Antibody variants against a bacterial SnoaL-like domain-containing protein

Target sequence: MAAKEVIMAYVEALGKGDVPTAFSYFSEEVQWHQPGNNQFSGLKKGADEIGKMISSMMEVSKGTFALTPNGNLMGNGNLVAMPLRFSGTIDDRKMDMSGIDLFQVEAGKITEIWLFSEDQEAEDTFWGK

Starting Fv, numbered sequentially along each chain: VH: QVQLQESGPGLVKPSETLSLTCTVSGFNVGRANWHWVRQAPGKGLEWLGVILYNGYTNYNTPFTSRLTISVDTSKNQFSLKLSSVTAADTAVYYCARSYGIPIDHWGQGTLVTVSS VL: EIVLTQSPDFQSVTPKEKVTITCRASQSVLSFLHWYQQKPDQSPKLLIKHADELVSGIPSRFSGSGSGTDFTLTINSLEAEDAATYYCQQSFGFPYTFGQGTKLEIK

Computed backbone of the complex, before any changes:
Amino acid sequence: MAAKEVIMAYVEALGKGDVPTAFSYFSEEVQWHQPGNNQFSGLKKGADEIGKMISSMMEVSKGTFALTPNGNLMGNGNLVAMPLRFSGTIDDRKMDMSGIDLFQVEAGKITEIWLFSEDQEAEDTFWGK
Amino acid sequence: QVQLQESGPGLVKPSETLSLTCTVSGFNVGRANWHWVRQAPGKGLEWLGVILYNGYTNYNTPFTSRLTISVDTSKNQFSLKLSSVTAADTAVYYCARSYGIPIDHWGQGTLVTVSS
Amino acid sequence: EIVLTQSPDFQSVTPKEKVTITCRASQSVLSFLHWYQQKPDQSPKLLIKHADELVSGIPSRFSGSGSGTDFTLTINSLEAEDAATYYCQQSFGFPYTFGQGTKLEIK
């Protein structure tokens, strides 16, 4: 299964709320890298930490955090880049920017993910410490 | 703060369709996932289904042929329709929200009795 | 379907004592297991999210632990207002499921 097909299946499962199927694409030791210097920045290890981070993002944004694909998946060997748009409101702070998730796929499993945010300073200010 | 209020008929005849509406206040209905959960008298909680923020639905297996959950963004409401009801469908029906992983807010609940 | 089995079904408890309620899942739900309190004639209220995270506004005498298949809700120094039915609920996979409930009564 080509790396882009793995990411397409992962994203489709997430869109249906099918967490077991989506997480089945994670390797056991999957690593997720959040950029910058904010409360969510840094390495998340495994599906459990990734899920807790996303839940916390929704909670602190009071449900306003939204992330949508913003272009076609782009592949280079076992790497897949997904353009995305993400936005939210926390009190009087607002965020709306482009970004990229870069996925590393090995043996049909997602092993590592890096988020790249278009405006890191704005994202850090939005999430806070 | 968010408030959820169920409304609809408290009495429904067997074989007819149970129809309930949940009115959402203090929160945009398009920004979360919306659940229906019921509780038969003296029994536990039973999850019926959800409509996700993107319009996807998932229904508990016994209800897949009878249950419809939908959203009306113009009225900031979501609804339940359960067709072909029997006495076994008598319960308190709750609407509920999730926008992380847990269900974090519930309506007051409304008793629906299925009786001739 | 992921089945959640709570223990005990019912417990009569003296105020100020420690209460432990368990929830076992038929397969791993990671930490996507949540605890609700339902007092008579009221809707459920979220107490603990993600196995061990106390919800804002909930008294600190409540705590949760566990991951995978075995989870515990603990009430340290029970108070009279804690008389209720407690449910675990998993949000790992559809359909979402609840445990059968644990009813606590005060002696």

Every structure and outcome here reflects a computed view of the interface, not a laboratory measurement.

1. Heavy-chain Y56T/light-chain H50L replaced a tyrosine lying against target Lys16 and a histidine that touched target Lys52 and hydrogen-bonded to Ser55. When both entered the starting design, predicted binding declined sharply. Both new side chains only grazed those partners, although heavy-chain Tyr99 gained hydrogen bonds to the target backbone. Losing either ring could have been responsible.

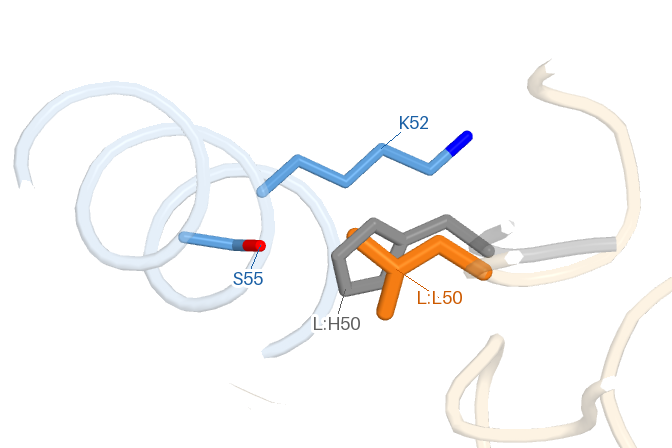
Light-chain H50L is shown near target Lys52 and Ser55, with the old side chain gray, the new one orange and target residues blue. Here and below, any dashes link polar atoms that lie close in one sampled model; only those that persist from model to model count as bonds in the text.

2. Light-chain S31E altered a CDR-L1 serine whose backbone and hydroxyl both hydrogen-bonded to target Asp48. The predicted effect was strongly unfavorable. The mutant could not be placed reliably, perhaps because glutamate brought a negative charge beside the aspartate.

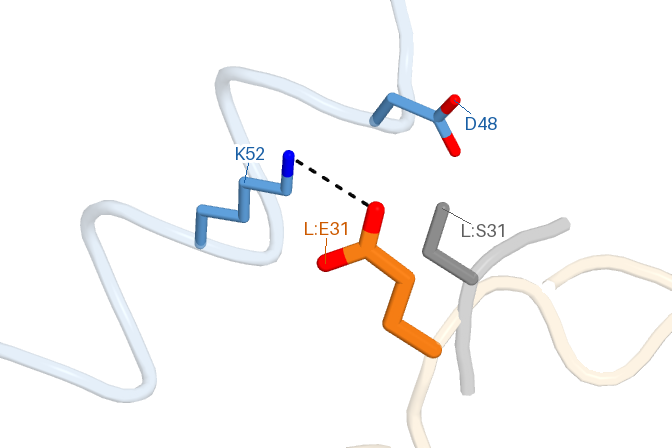
Light-chain S31E is shown with target Asp48 and Lys52.

3. Heavy-chain R31N/light-chain S31I changed a CDR-H1 arginine resting on target Thr64, along with the serine bonded to Asp48. My read of the prediction: probably no real difference in affinity. The asparagine met target Gly63 and Thr64, while the isoleucine lay against Asp48 and Lys52. Either residue's added packing may have offset the lost hydrogen bonds.

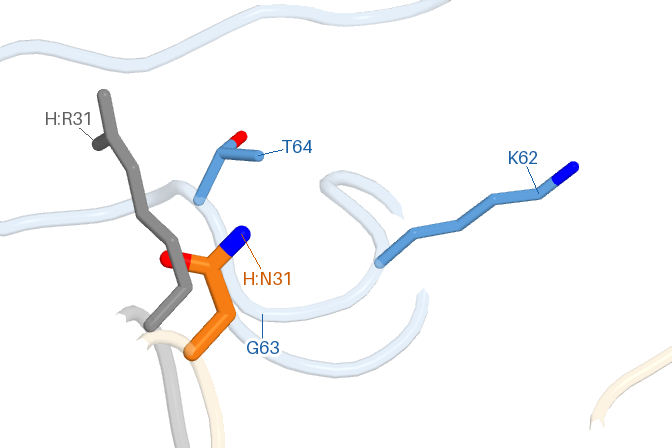
Heavy-chain R31N is shown with target Lys62, Gly63 and Thr64.

4. Light-chain S31T added a methyl group to the same partner of target Asp48. In this mutant, the modelled interaction was heavily disfavored. Threonine touched Asp48 but made neither hydrogen bond. It may have lost the bonds without the compensating contacts of the isoleucine-containing mutant.

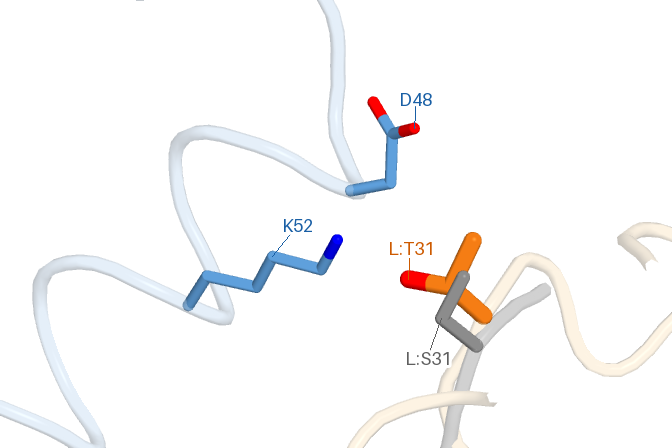
Light-chain S31T is shown with target Asp48 and Lys52.

5. Heavy-chain R31K/Y56G replaced the residues touching target Thr64 and Lys16, respectively. With both introduced, predicted binding fell steeply. No dependable pose emerged. Lysine preserved the positive charge, so removing the tyrosine ring seemed the likelier cause, though neither change was tested alone.

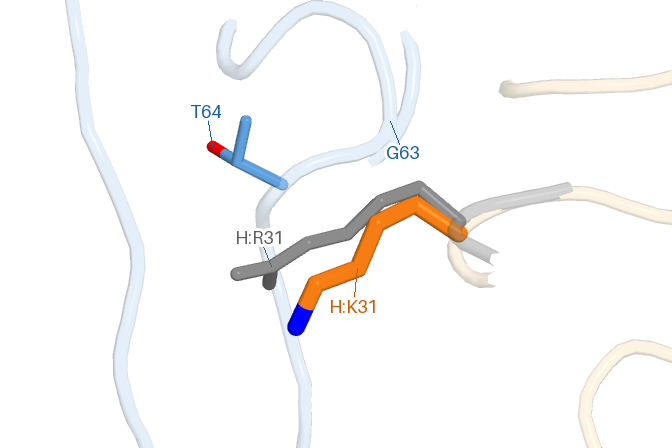
Heavy-chain R31K is overlaid on the earlier pose beside target Gly63 and Thr64.

6. Heavy-chain G100N gave a side chain to a CDR-H3 glycine that skimmed target Ser55 and Met58. The computed verdict was very unfavorable. Asparagine only brushed target Ile54 and Met58, and light-chain His50 lost its packing on Ser55, although two hydrogen bonds appeared elsewhere. A polar amide may have fitted poorly beside these hydrophobic helix residues.

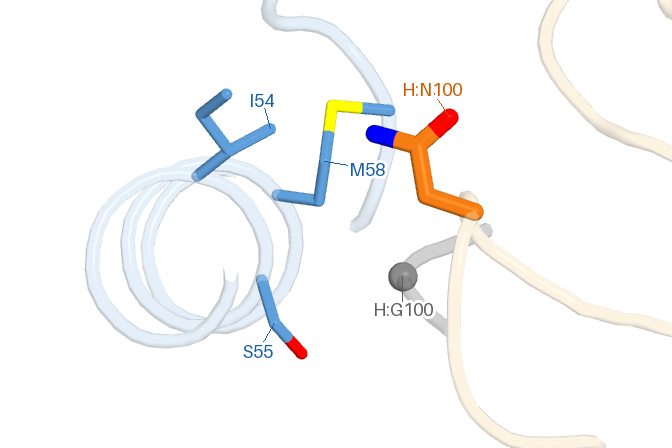
Heavy-chain G100N is shown with target Ile54, Ser55 and Met58.

7. Light-chain F32L removed a ring seated against target Phe23 and Gly51. I read the prediction as a probable loss of affinity. Leucine made only a glancing contact with target Val19. Glycine leaves a helix surface exposed, and the broad phenyl ring probably covered it while also reaching Phe23.

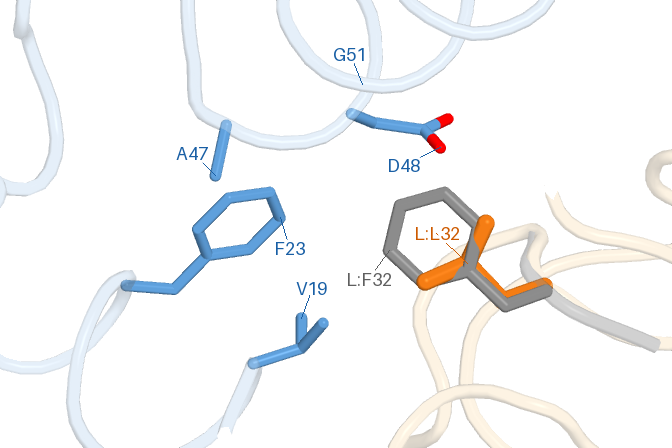
Light-chain F32L is shown with target Val19, Phe23 and Gly51.

8. Heavy-chain R31S shortened the residue beside target Thr64 and removed its charge. The modelled interaction was essentially unaffected. Serine touched target Gly63 instead, suggesting that this loop needed neither arginine's length nor its charge.

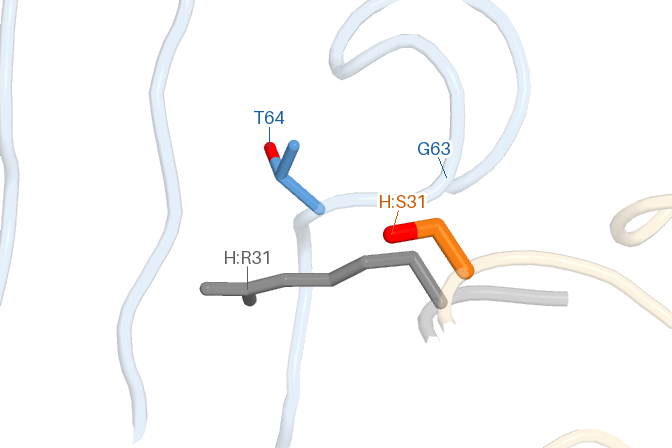
Heavy-chain R31S is shown with target Gly63 and Thr64.

9. Light-chain F32K exchanged the ring on target Phe23 and Gly51 for a flexible, charged side chain. Once it was introduced, predicted binding dropped greatly. The complex had no trustworthy arrangement. As with leucine, the aromatic surface was gone, and burying a charge probably added to the cost.

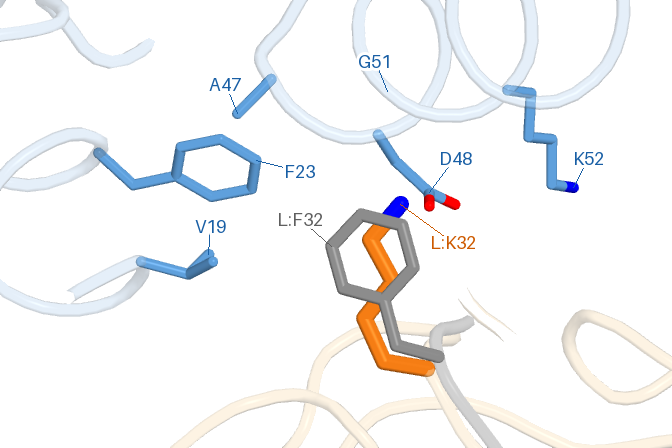
Light-chain F32K is shown with target Phe23, Asp48, Gly51 and Lys52.

10. Heavy-chain Y99N replaced a CDR-H3 tyrosine spanning target Met58, Glu59, Lys62 and Gly63. The predicted effect was unfavorable. Asparagine kept Met58 and Gly63 and hydrogen-bonded to the latter's backbone, but lost Glu59 and Lys62. One polar bond apparently could not replace the larger nonpolar surface.

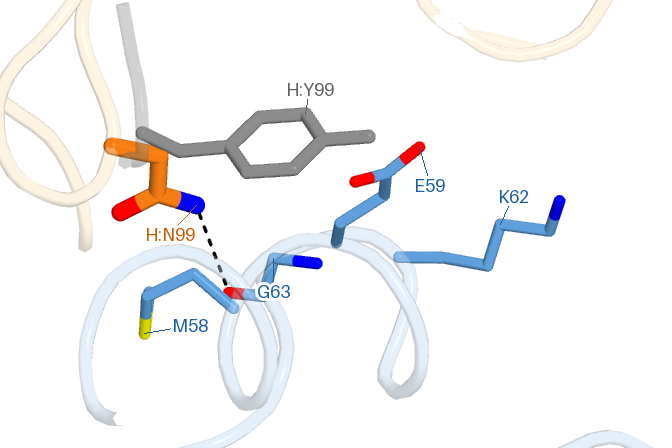
Heavy-chain Y99N is shown with target Met58, Glu59, Lys62 and Gly63.

11. Heavy-chain Y56F/G100A took the hydroxyl from the ring on target Lys16 and added a methyl to the glycine near Ser55 and Met58. My reading was that predicted affinity probably stayed level. Phenylalanine retained the Lys16 contact, while alanine touched target Ser55, Met58 and Glu59 and bonded to Ser55 through its backbone. The hydroxyl looked dispensable and the methyl tolerable, unless opposing effects cancelled.

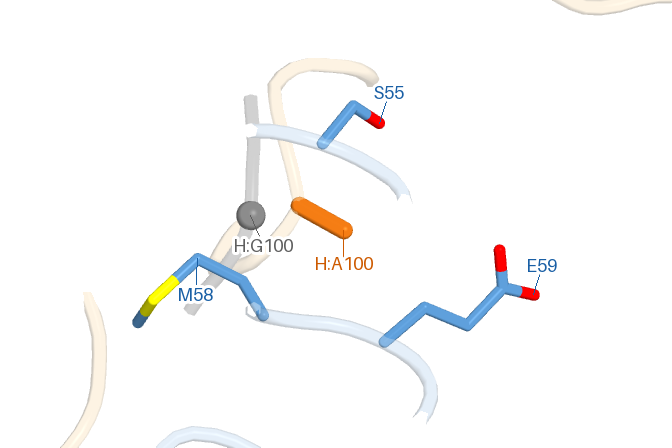
Heavy-chain G100A is shown with target Ser55, Met58 and Glu59.

12. Heavy-chain N54L/light-chain S31R replaced residues that hydrogen-bonded to the target's Gly15 backbone and to Asp48, respectively. Under this pairing, the computed interaction was strongly disfavored. No reliable placement was found. Leucine's side chain cannot hydrogen-bond, and arginine may have been too bulky despite its complementary charge, but their effects could not be separated.

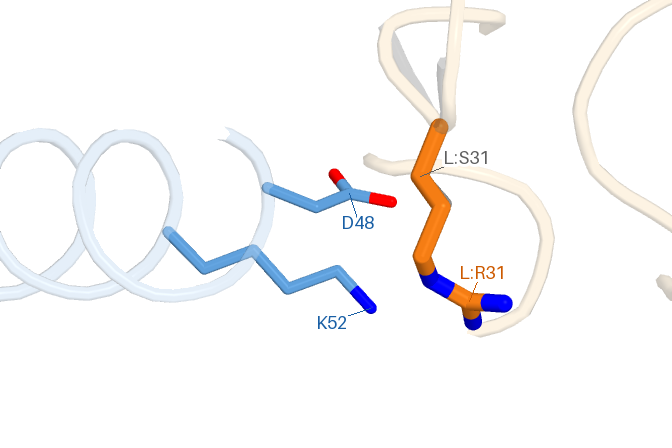
Light-chain S31R is overlaid on the earlier pose beside target Asp48 and Lys52.

13. Light-chain F92Y added a hydroxyl to the CDR-L3 ring covering target Val19 and Pro20. When it entered the current lead, still the starting design, predicted binding improved, and the change was carried forward. Tyrosine kept both partners, while light-chain His50 lost packing on target Ser55. These contacts did not explain the gain.

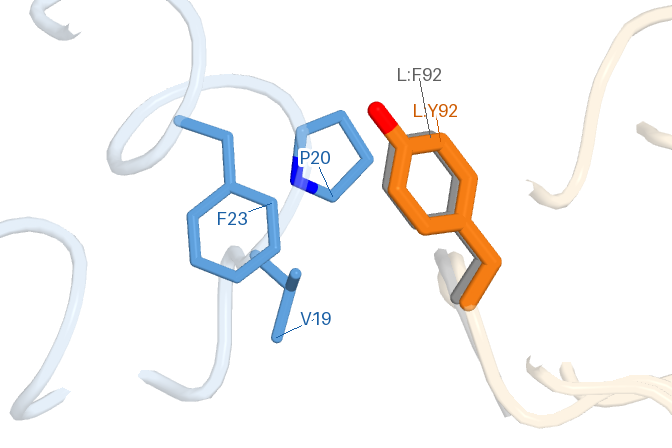
Light-chain F92Y is shown with target Val19, Pro20 and Phe23.

14. Heavy-chain Y56Q/light-chain F94D swapped the rings on target Lys16 and Gly17 for polar side chains. Against the current lead, the prediction was highly unfavorable. The pose became uncertain. This stretch seemed to prefer aromatic cover to polar partners, even beside a lysine, though either change could have dominated.

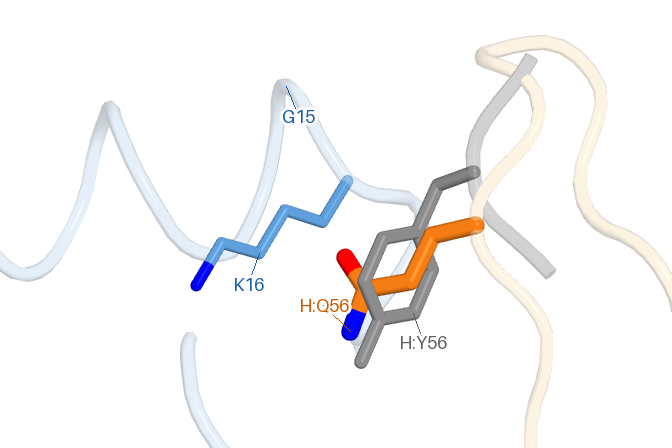
Heavy-chain Y56Q is shown with target Gly15 and Lys16.

15. Heavy-chain Y99R put a positive charge where tyrosine met target Met58, Glu59, Lys62 and Gly63. My read of the model: probably a large loss of affinity. Arginine retained only Lys62 and Gly63 and formed no salt bridge with Glu59, while heavy-chain Arg31 lost target Thr64. Repulsion from Lys62 may have contributed.

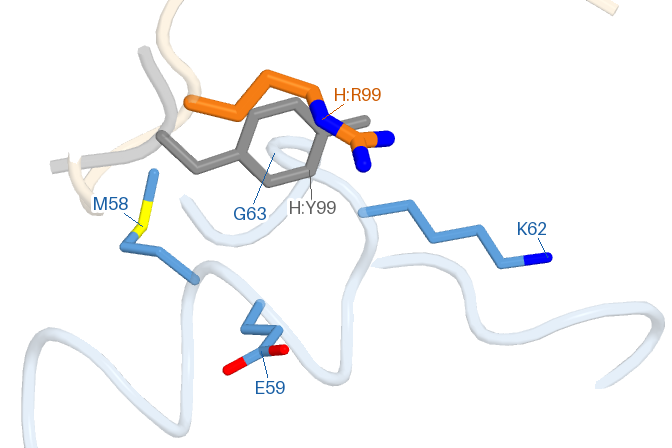
Heavy-chain Y99R is shown with target Met58, Glu59, Lys62 and Gly63.

16. Heavy-chain R31F/Y99L changed the arginine, by then touching target Gly63 and Thr64, and the same tyrosine. In this mutant, the modelled interaction was favored, and it became the current lead. Phenylalanine kept both loop contacts and leucine rested on target Lys62. Heavy-chain Phe27 also reached Lys62, and heavy-chain Tyr56 reached target Gly15. Nonpolar packing around the loop and the lysine's aliphatic stem plausibly helped, but neither change could be credited alone.

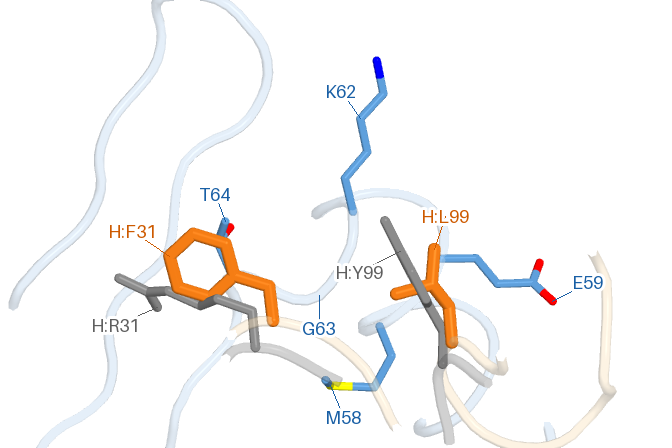
Heavy-chain R31F/Y99L is shown with target Glu59, Lys62, Gly63 and Thr64.

17. Heavy-chain I101L moved the branch point of a CDR-H3 side chain that lay against target Ser55 in the current lead. The predicted effect was favorable, and the change was kept. Leucine held that contact and added a hydrogen bond from its backbone to Ser55. Heavy-chain Pro102 met target Glu59, light-chain His50 bonded to Glu59, and light-chain Phe32 reached target Asp48. Less bulk near the backbone may have let both chains settle against the helix.

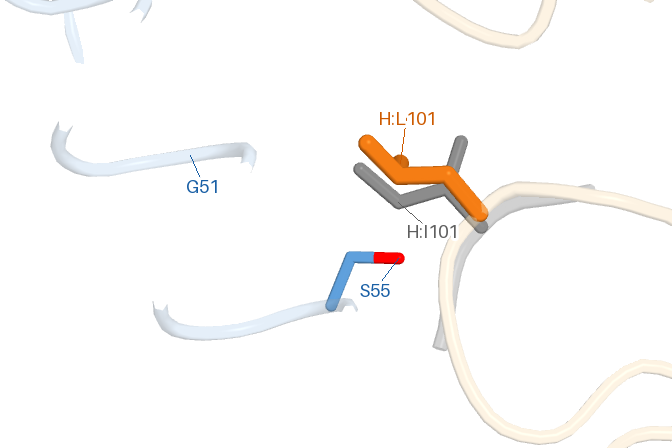
Heavy-chain I101L is shown with target Gly51 and Ser55.

The best design overall combined heavy-chain R31F/Y99L/I101L with light-chain F92Y. It was predicted to bind far better than the start, with a confidently modelled interface.

Final sequence: VH: QVQLQESGPGLVKPSETLSLTCTVSGFNVGFANWHWVRQAPGKGLEWLGVILYNGYTNYNTPFTSRLTISVDTSKNQFSLKLSSVTAADTAVYYCARSLGLPIDHWGQGTLVTVSS VL: EIVLTQSPDFQSVTPKEKVTITCRASQSVLSFLHWYQQKPDQSPKLLIKHADELVSGIPSRFSGSGSGTDFTLTINSLEAEDAATYYCQQSYGFPYTFGQGTKLEIK

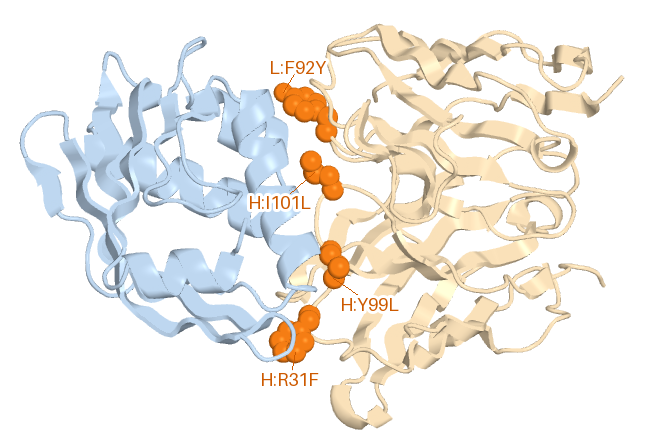
The final complex is shown with the target pale blue, the binder pale orange and side chains differing from the start as orange spheres.

The predictions favored aromatic cover of the target between Lys16 and Phe23: tyrosine or phenylalanine at heavy-chain 56, phenylalanine at light-chain 32 and tyrosine at light-chain 92. Light-chain Phe94 on target Gly17 and heavy-chain Asn54 on Gly15 completed this patch, though they, like heavy-chain 56, were varied only in paired changes.

Along the target helix from Asp48 to Glu59, they favored a polar network: light-chain Ser31 on Asp48, light-chain His50 on Ser55 and Glu59, and a salt bridge from light-chain Lys49 to Glu59. Beside it, the heavy chain did best with glycine or alanine at 100 and leucine at 101. The target loop from Lys62 to Thor64 preferred heavy-chain Phe31 and Leu99 as a nonpolar pair.

The changes to avoid, on these predictions, were leucine or lysine at light-chain 32, glutamate or threonine at light-chain 31, asparagine or arginine at heavy-chain 99, and asparagine at heavy-chain 100. Every mutant that removed the ring at heavy-chain 56, or put a charge at a neutral position, was predicted to bind much more weakly.